Fitting a nanobody to a PPOX class oxidoreductase

A site that mixes exposed nonpolar side chains with positive charges poses a double problem: a binder must cover the greasy surface without stranding a charge away from water or a partner. Our target, a PPOX class F420-dependent oxidoreductase from Actinomycetota, presents such a site, and our binder is a 124-residue nanobody. All structures and binding outcomes here are computed predictions, not measurements.

Target sequence: MTAMSAIADEKYLQLTTFTRDGTPKQVPVWVVGMGDGTLGFTTALDTWKVKRIRHTPGVELVPSNARGVPKDGATPVEGTAEVVTGSRYEEILSRVKAKYGWQVGVVRFIAKLRRQEAVNCAVVVTLDS

Starting nanobody: QVQLQQSGGGLVQAGGSLRLSCAASGRTFSTYFMGWFRQAPGKEREFVGGIYWKNDATTYADSVRGRFTISRDDAKATVYLQMNSLKPEDTAVYYCATISLFDDDGTFPFVDIWGQGTQVTVSS

This is the structural model for those sequences.
Amino acid sequence: MTAMSAIADEKYLQLTTFTRDGTPKQVPVWVVGMGDGTLGFTTALDTWKVKRIRHTPGVELVPSNARGVPKDGATPVEGTAEVVTGSRYEEILSRVKAKYGWQVGVVRFIAKLRRQEAVNCAVVVTLDS
Amino acid sequence: QVQLQQSGGGLVQAGGSLRLSCAASGRTFSTYFMGWFRQAPGKEREFVGGIYWKNDATTYADSVRGRFTISRDDAKATVYLQMNSLKPEDTAVYYCATISLFDDDGTFPFVDIWGQGTQVTVSS
Repeated sequence: MTAMSAIADEKYLQLTTFTRDGTPKQVPVWVVGMGDGTLGFTTALDTWKVKRIRHTPGVELVPSNARGVPKDGATPVEGTAEVVTGSRYEEILSRVKAKYGWQVGVVRFIAKLRRQEAVNCAVVVTLDS
Repeated sequence: QVQLQQSGGGLVQAGGSLRLSCAASGRTFSTYFMGWFRQAPGKEREFVGGIYWKNDATTYADSVRGRFTISRDDAKATVYLQMNSLKPEDTAVYYCATISLFDDDGTFPFVDIWGQGTQVTVSS
């Protein structure tokens, strides 16, 4: 419980997802606590991280800077990720908007300028242990 | 390392115009996105607008659409914010910033380098 609280308070995490052959792929993500011991973040549905989670739901998370570089002394924690939509997505999105404020507008700016039509989803991560 | 030097602020009467400049120095940009932000006293910082250098696409917050224009000068490595029809509610410290993408899907932007800020004051 204490460790879950601490990681949910981080501004950024490095998320590791895996290809089918086990190759790690690492990206920065925002994070919110869901109040029930799980973590959430939002992303576009049509992304490689979502495709990887769907076939390989085991993931790793480690506190990082905004560039996804792990903080000194931080160790990865393992978890199981689930892609969610609908009302569960909307709940996570609301928490993300509350935590990150104006930065959500930046994400929308980038999506618009790249002319990407995006269907969005969220990911819920249940940490192992 | 990129550094951003801002200029062009000041005091102006309502209805007036100002042009803010944001000159980049140092190494070549690691990103193709530049943004303008502002923070009024007692308020949270807000996104004003941005430009994507690859295709010159711009976008603006609703509160400034039609009044503000973002442009660039590649030779001077400078981005401009032309502010017309200024209102007292436009009073704020204005910041330019680089916006970088680090995930392989391009879905996680972050503001990398901030300019030092430029005060704009619009009197009624």

Numbering runs sequentially along each chain, not by an antibody scheme. At the start, the nanobody's framework and CDR loops cover a helical stretch of the target from Trp102 to Arg114. CDR3 also reaches the strand around target Pro28 and pairs aspartates with target Lys49, Arg52 and Arg67. Each candidate is made from the current lead, the best design so far.

Against the current lead, T107Q likely ties on binding. Thr107 in CDR3 hydrogen bonds to target Lys49, whereas the longer glutamine only grazes Lys49 and Thr43. That hydrogen bond seems to contribute little here, and the lead keeps threonine.

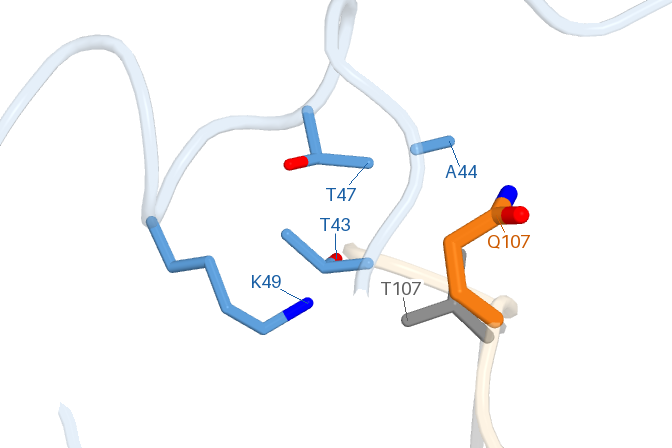
T107Q near target Thr43 and Lys49, with the old side chain gray, the new one orange and target residues blue. The close-ups each come from a single predicted structure, whose polar contacts are dashed; the discussion ignores those that don't recur across predictions.

In simulations of the complex, the F110Y variant is predicted to bind about as favorably as the lead. Phe110 in CDR3 rests against target Ala66 and Arg67. Tyrosine keeps only the Arg67 contact, and its added hydroxyl finds no evident partner. Phenylalanine stays.

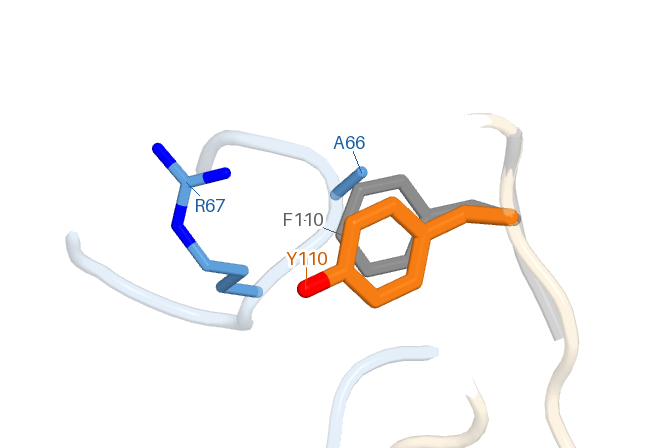
F110Y beside target Ala66 and Arg67.

I99P likely makes the nanobody a looser binder. Ile99 in CDR3 lies against Val106, Phe109 and Ile110 of the target helix, and with proline the complex cannot be placed reliably. Proline has less reach and restricts the backbone, so it may spoil both packing and loop shape. The mutation is dropped.

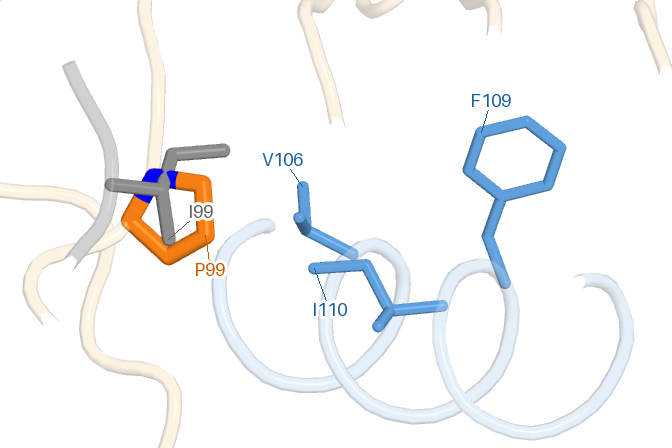
I99P with target Val106, Phe109 and Ile110.

F102L is predicted to leave the nanobody a stronger binder. Phe102 in CDR3 touches target Arg67; leucine keeps that contact and adds target Pro28, while framework Arg45 gains contact with target Trp102. A branched, flexible side chain may fit here better than a flat ring. This candidate becomes the current lead.

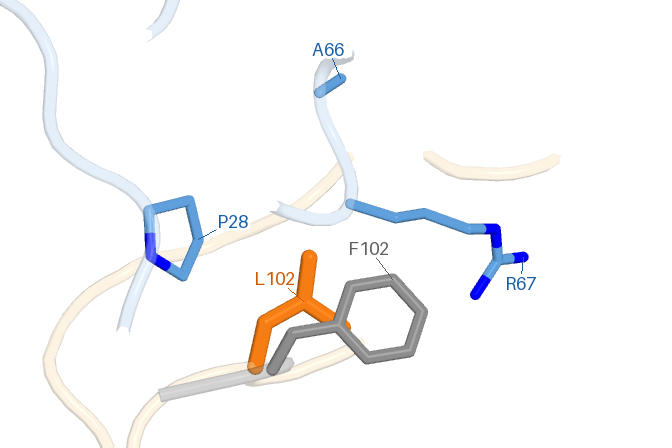
F102L among target Pro28, Ala66 and Arg67.

Predicted affinity following F33W+L101S+D112T turns out far lower. In the lead, Phe33 of CDR1 and Leu101 of CDR3 both meet target Ile110 and Arg114, Phe33 also meets Leu113, and CDR3 Asp112 forms a salt bridge with target Arg67. The candidate has no dependable pose. It enlarges a ring, trades a nonpolar side chain for a polar one and removes a charge, so the blame cannot be assigned. None of this is kept.

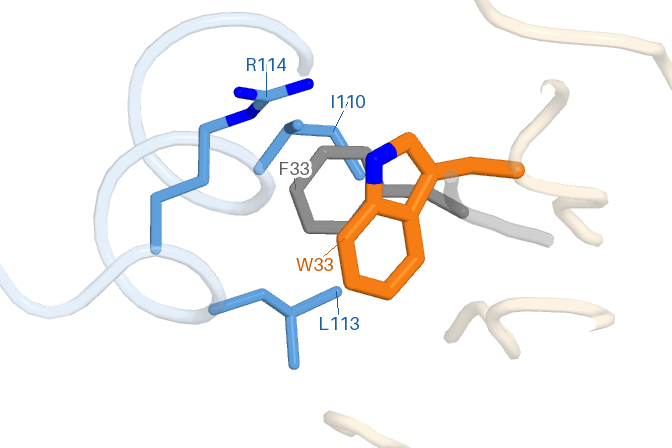
F33W with target Ile110, Leu113 and Arg114.

In this binder, L101F is expected to reduce binding. Leu101 sits against target Ile110 and Arg114, and phenylalanine leaves the arrangement of the complex uncertain. Both side chains are nonpolar, which suggests a problem of size or shape. Leucine stays.

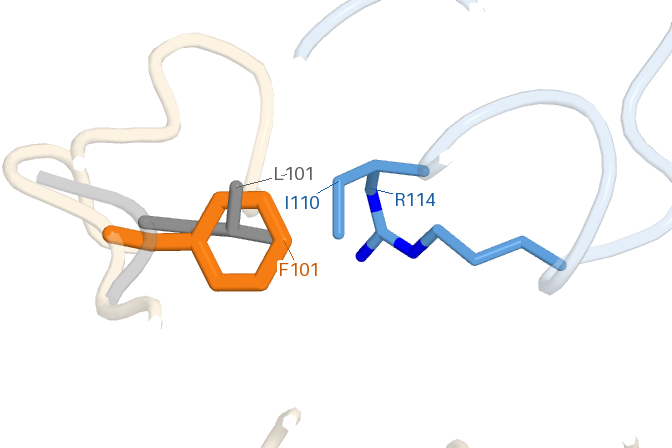
L101F beside target Ile110 and Arg114.

Against the current lead, I51F+D105E+P109E likely loses heavily on binding. Ile51 in CDR2 only brushes target Leu113. In CDR3, Asp105 makes a salt bridge with target Lys49 and hydrogen bonds to the backbone of Trp48 and Lys49, while Pro109 meets target Val106 and Val107. No trustworthy pose emerges. Glutamate might overreach at 105 or bury a charge at 109, but neither effect is isolated. The lead is unchanged.

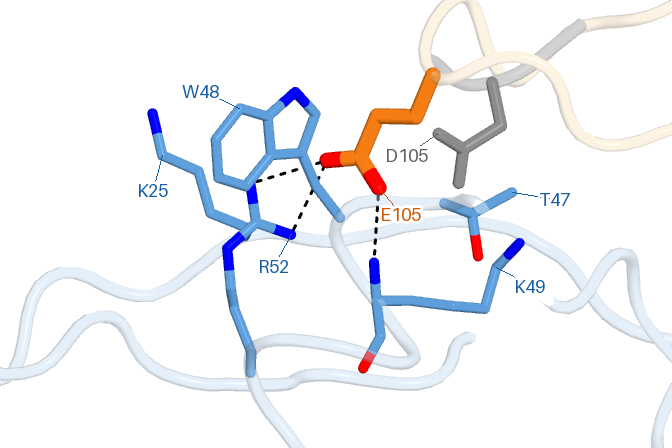
D105E near target Thr47, Trp48 and Lys49.

In simulations, the I51W+D103L variant is predicted to bind less favorably than the lead. Asp103 in CDR3 touches target Val27 and pairs with Lys49, a salt bridge that leucine cannot make. Tryptophan adds much bulk at 51, where isoleucine hardly reaches the target. With the pose unresolved, either mutation could be responsible, and both are discarded.

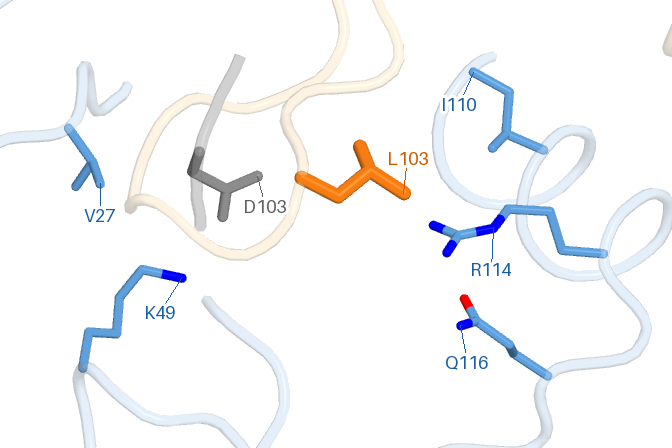
D103L overlaid on the lead's pose, near target Val27 and Lys49.

T107S+P109V likely makes the nanobody a tighter binder. Where Thr107 bonds to target Lys49, Ser107 hydrogen bonds to target Thr43 and the backbone of Ala44. Val109 retains proline's contacts with target Val106 and Val107 and adds Trp30. These gains apparently outweigh losses elsewhere, including binder Leu102's contact with Arg67 and binder Asp105's bond to the Trp48 backbone. Both mutations enter the lead and share the credit.

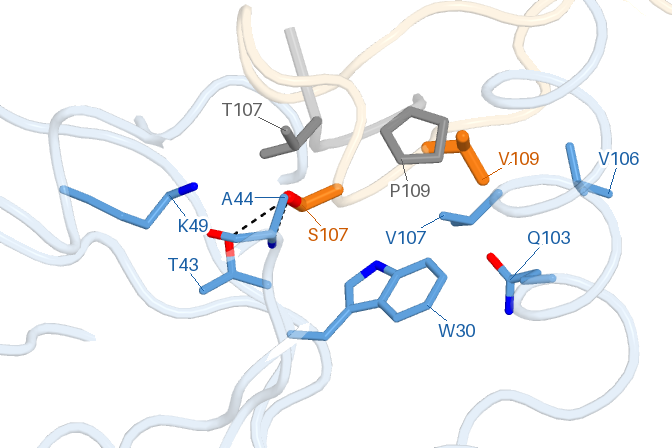
T107S+P109V with target Trp30, Thr43, Ala44, Val106 and Val107.

L102V+V111M is predicted to leave the nanobody a weaker binder. Leu102 now spans target Tyr12 and Pro28, but the shorter valine reaches only Pro28. At CDR3 position 111, methionine keeps the contact with target Trp102 and adds Val106, while binder Val109 loses Trp30. Shortening residue 102 is a plausible cause, though it is not tested alone. Neither mutation is kept.

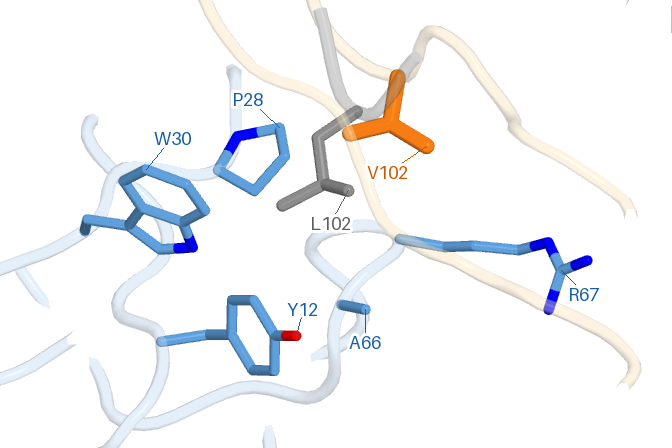
L102V near target Tyr12 and Pro28.

Computed affinity following F108P turns out lower. Phe108 in CDR3 lies against target Val29, Trp30 and Phe41. Proline gives up Phe41 and gains Tyr12 and Pro28, and the nanobody shifts on the target helix. The contacts alone do not explain the loss; proline's constrained backbone may suit this loop poorly. The lead stands.

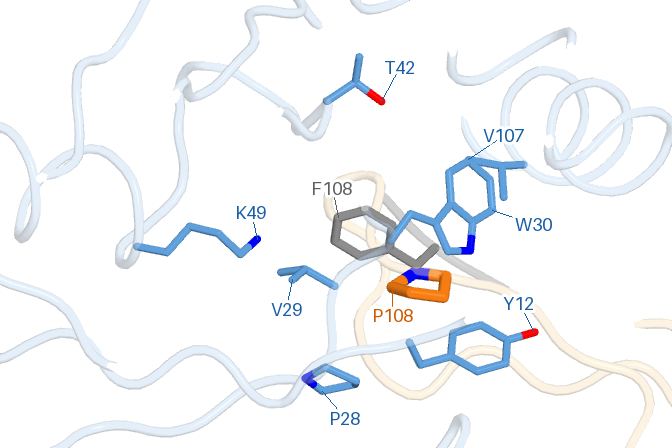
F108P with target Tyr12, Pro28, Val29 and Trp30.

In this binder, K54R+L102P+F108G is expected to reduce binding. Neither lysine nor arginine at CDR2 position 54 holds a steady contact with the target. Pro102 keeps target Pro28 but loses Tyr12, and Gly108 merely skims target Trp30 and Val107 in place of the ring's packing. The pose shifts too, and this candidate alone cannot separate the three effects. It is set aside.

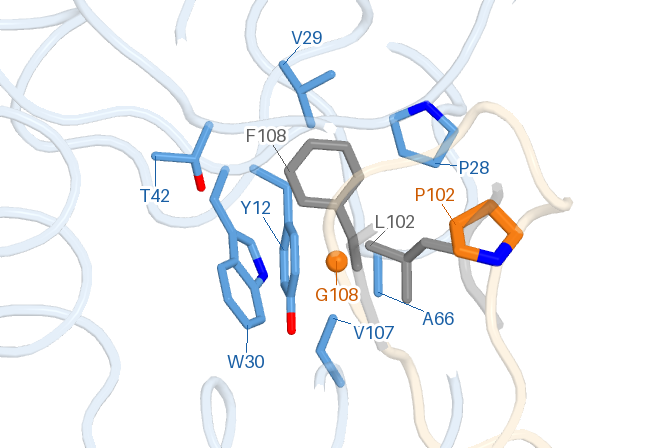
L102P+F108G near target Tyr12, Pro28, Trp30 and Val107.

Against the current lead, S107Q likely loses on binding. Glutamine touches target Ala44 but forfeits serine's hydrogen bonds to Thr43 and the Ala44 backbone. Recall that glutamine ties with threonine in the starting design. Together, the comparisons suggest that serine places its hydroxyl especially well, although the surrounding loop differs between them. Serine stays.

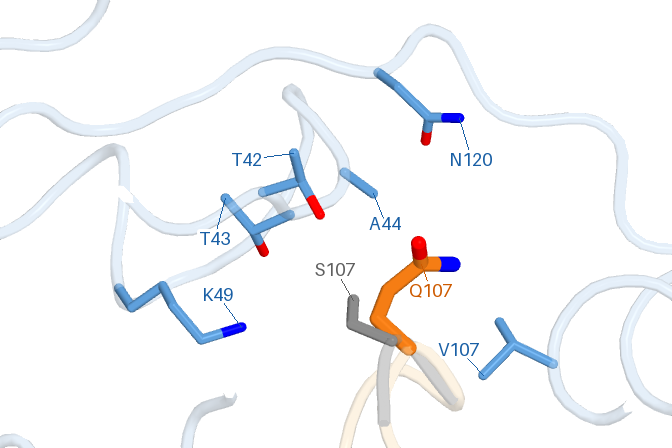
S107Q beside target Thr43, Ala44 and Lys49.

In simulations, the variant with F108G alone is predicted to bind far more favorably than the lead. The ring's packing against target Val29, Trp30 and Phe41 gives way to glancing contact with Trp30 and Val107, and the nanobody resettles. Binder Phe33 leaves target Arg114 and gains Val106 and Phe109, while framework Phe47 trades target Phe109 for Trp102. Glycine's small size and backbone freedom may permit a better overall fit, one that rigid proline cannot match. This becomes the current lead. It also shows that K54R+L102P, as a pair, masks a helpful mutation in the earlier triple.

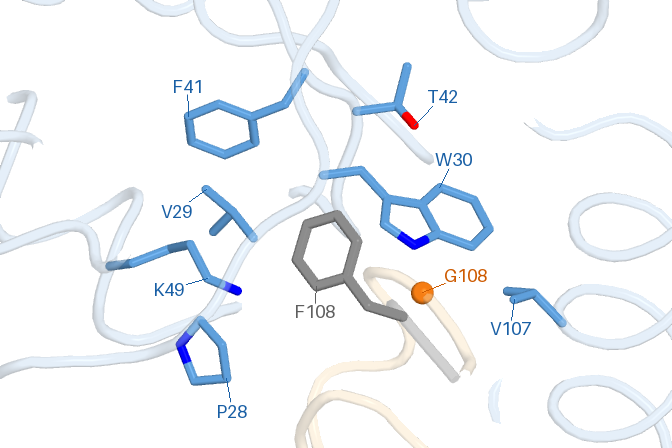
F108G with target Val29, Trp30, Phe41 and Val107.

Y32V+N55T+D104E likely makes the nanobody a tighter binder. Tyr32 in CDR1 has no stable target contact, whereas Val32 meets target Ile110. Binder Tyr52 gains target Ile110 and Arg114 as binder Leu101 loses Ile110. Before and after mutation, CDR2 residue 55 only grazes target Leu113, and CDR3 residue 104 only grazes Arg114 and Gln116. Better helix packing is a reasonable explanation, but no single mutation can claim it. All three are carried forward.

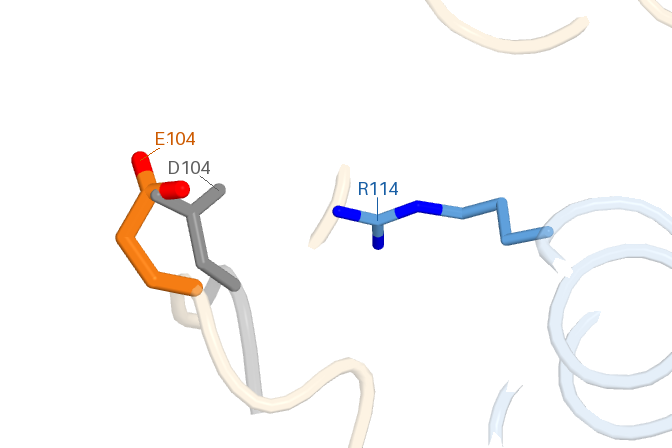
D104E near target Arg114.

The best design overall carries Y32V+N55T+F102L+D104E+T107S+F108G+P109V. Its interface is modelled with confidence, and it is predicted to bind far better than the starting nanobody.

Final nanobody: QVQLQQSGGGLVQAGGSLRLSCAASGRTFSTVFMGWFRQAPGKEREFVGGIYWKTDATTYADSVRGRFTISRDDAKATVYLQMNSLKPEDTAVYYCATISLLDEDGSGVFVDIWGQGTQVTVSS

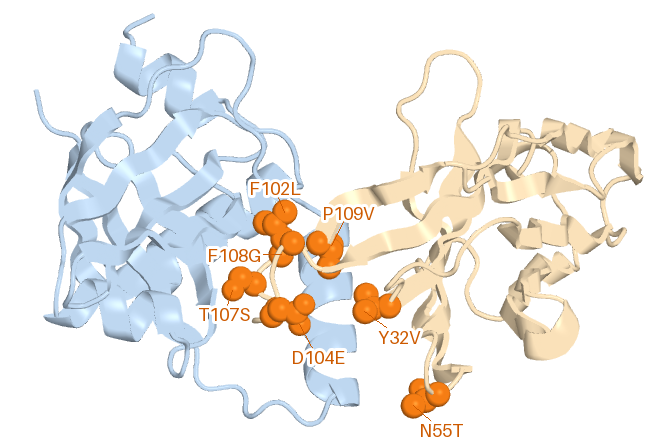
The final complex, with the target pale blue, the binder pale orange and side chains that differ from the start as orange spheres.

The predictions favor, first, a broad nonpolar cover for the target helix from Trp102 to Leu113. The binder supplies aromatic rings at 33, 37, 47 and 52, supported by aliphatic Val32, Ile99, Val109 and Val111. Beside the helix, they favor leucine at binder position 102, which settles among target Tyr12, Pro28, Val29, Trp30 and Ala66, with binder Phe110 nearby.

The favored design also gives the target's polar groups compact partners. Binder Asp103 and Asp105 pair with target Lys49, binder Asp112 pairs with Arg67, and binder Ser107 hydrogen bonds to Thr43 and Lys49. At binder position 108 the preference is for glycine, apparently because it lets the rest of the interface seat well.

The predictions argue against proline at binder positions 99 and 108, phenylalanine at 101, and glutamine in place of Ser107. Less firmly, since the evidence comes from combined mutations, they discourage replacing the salt-bridging aspartates, shortening Leu102, putting a charge at 109 or adding bulk at 33 or 51.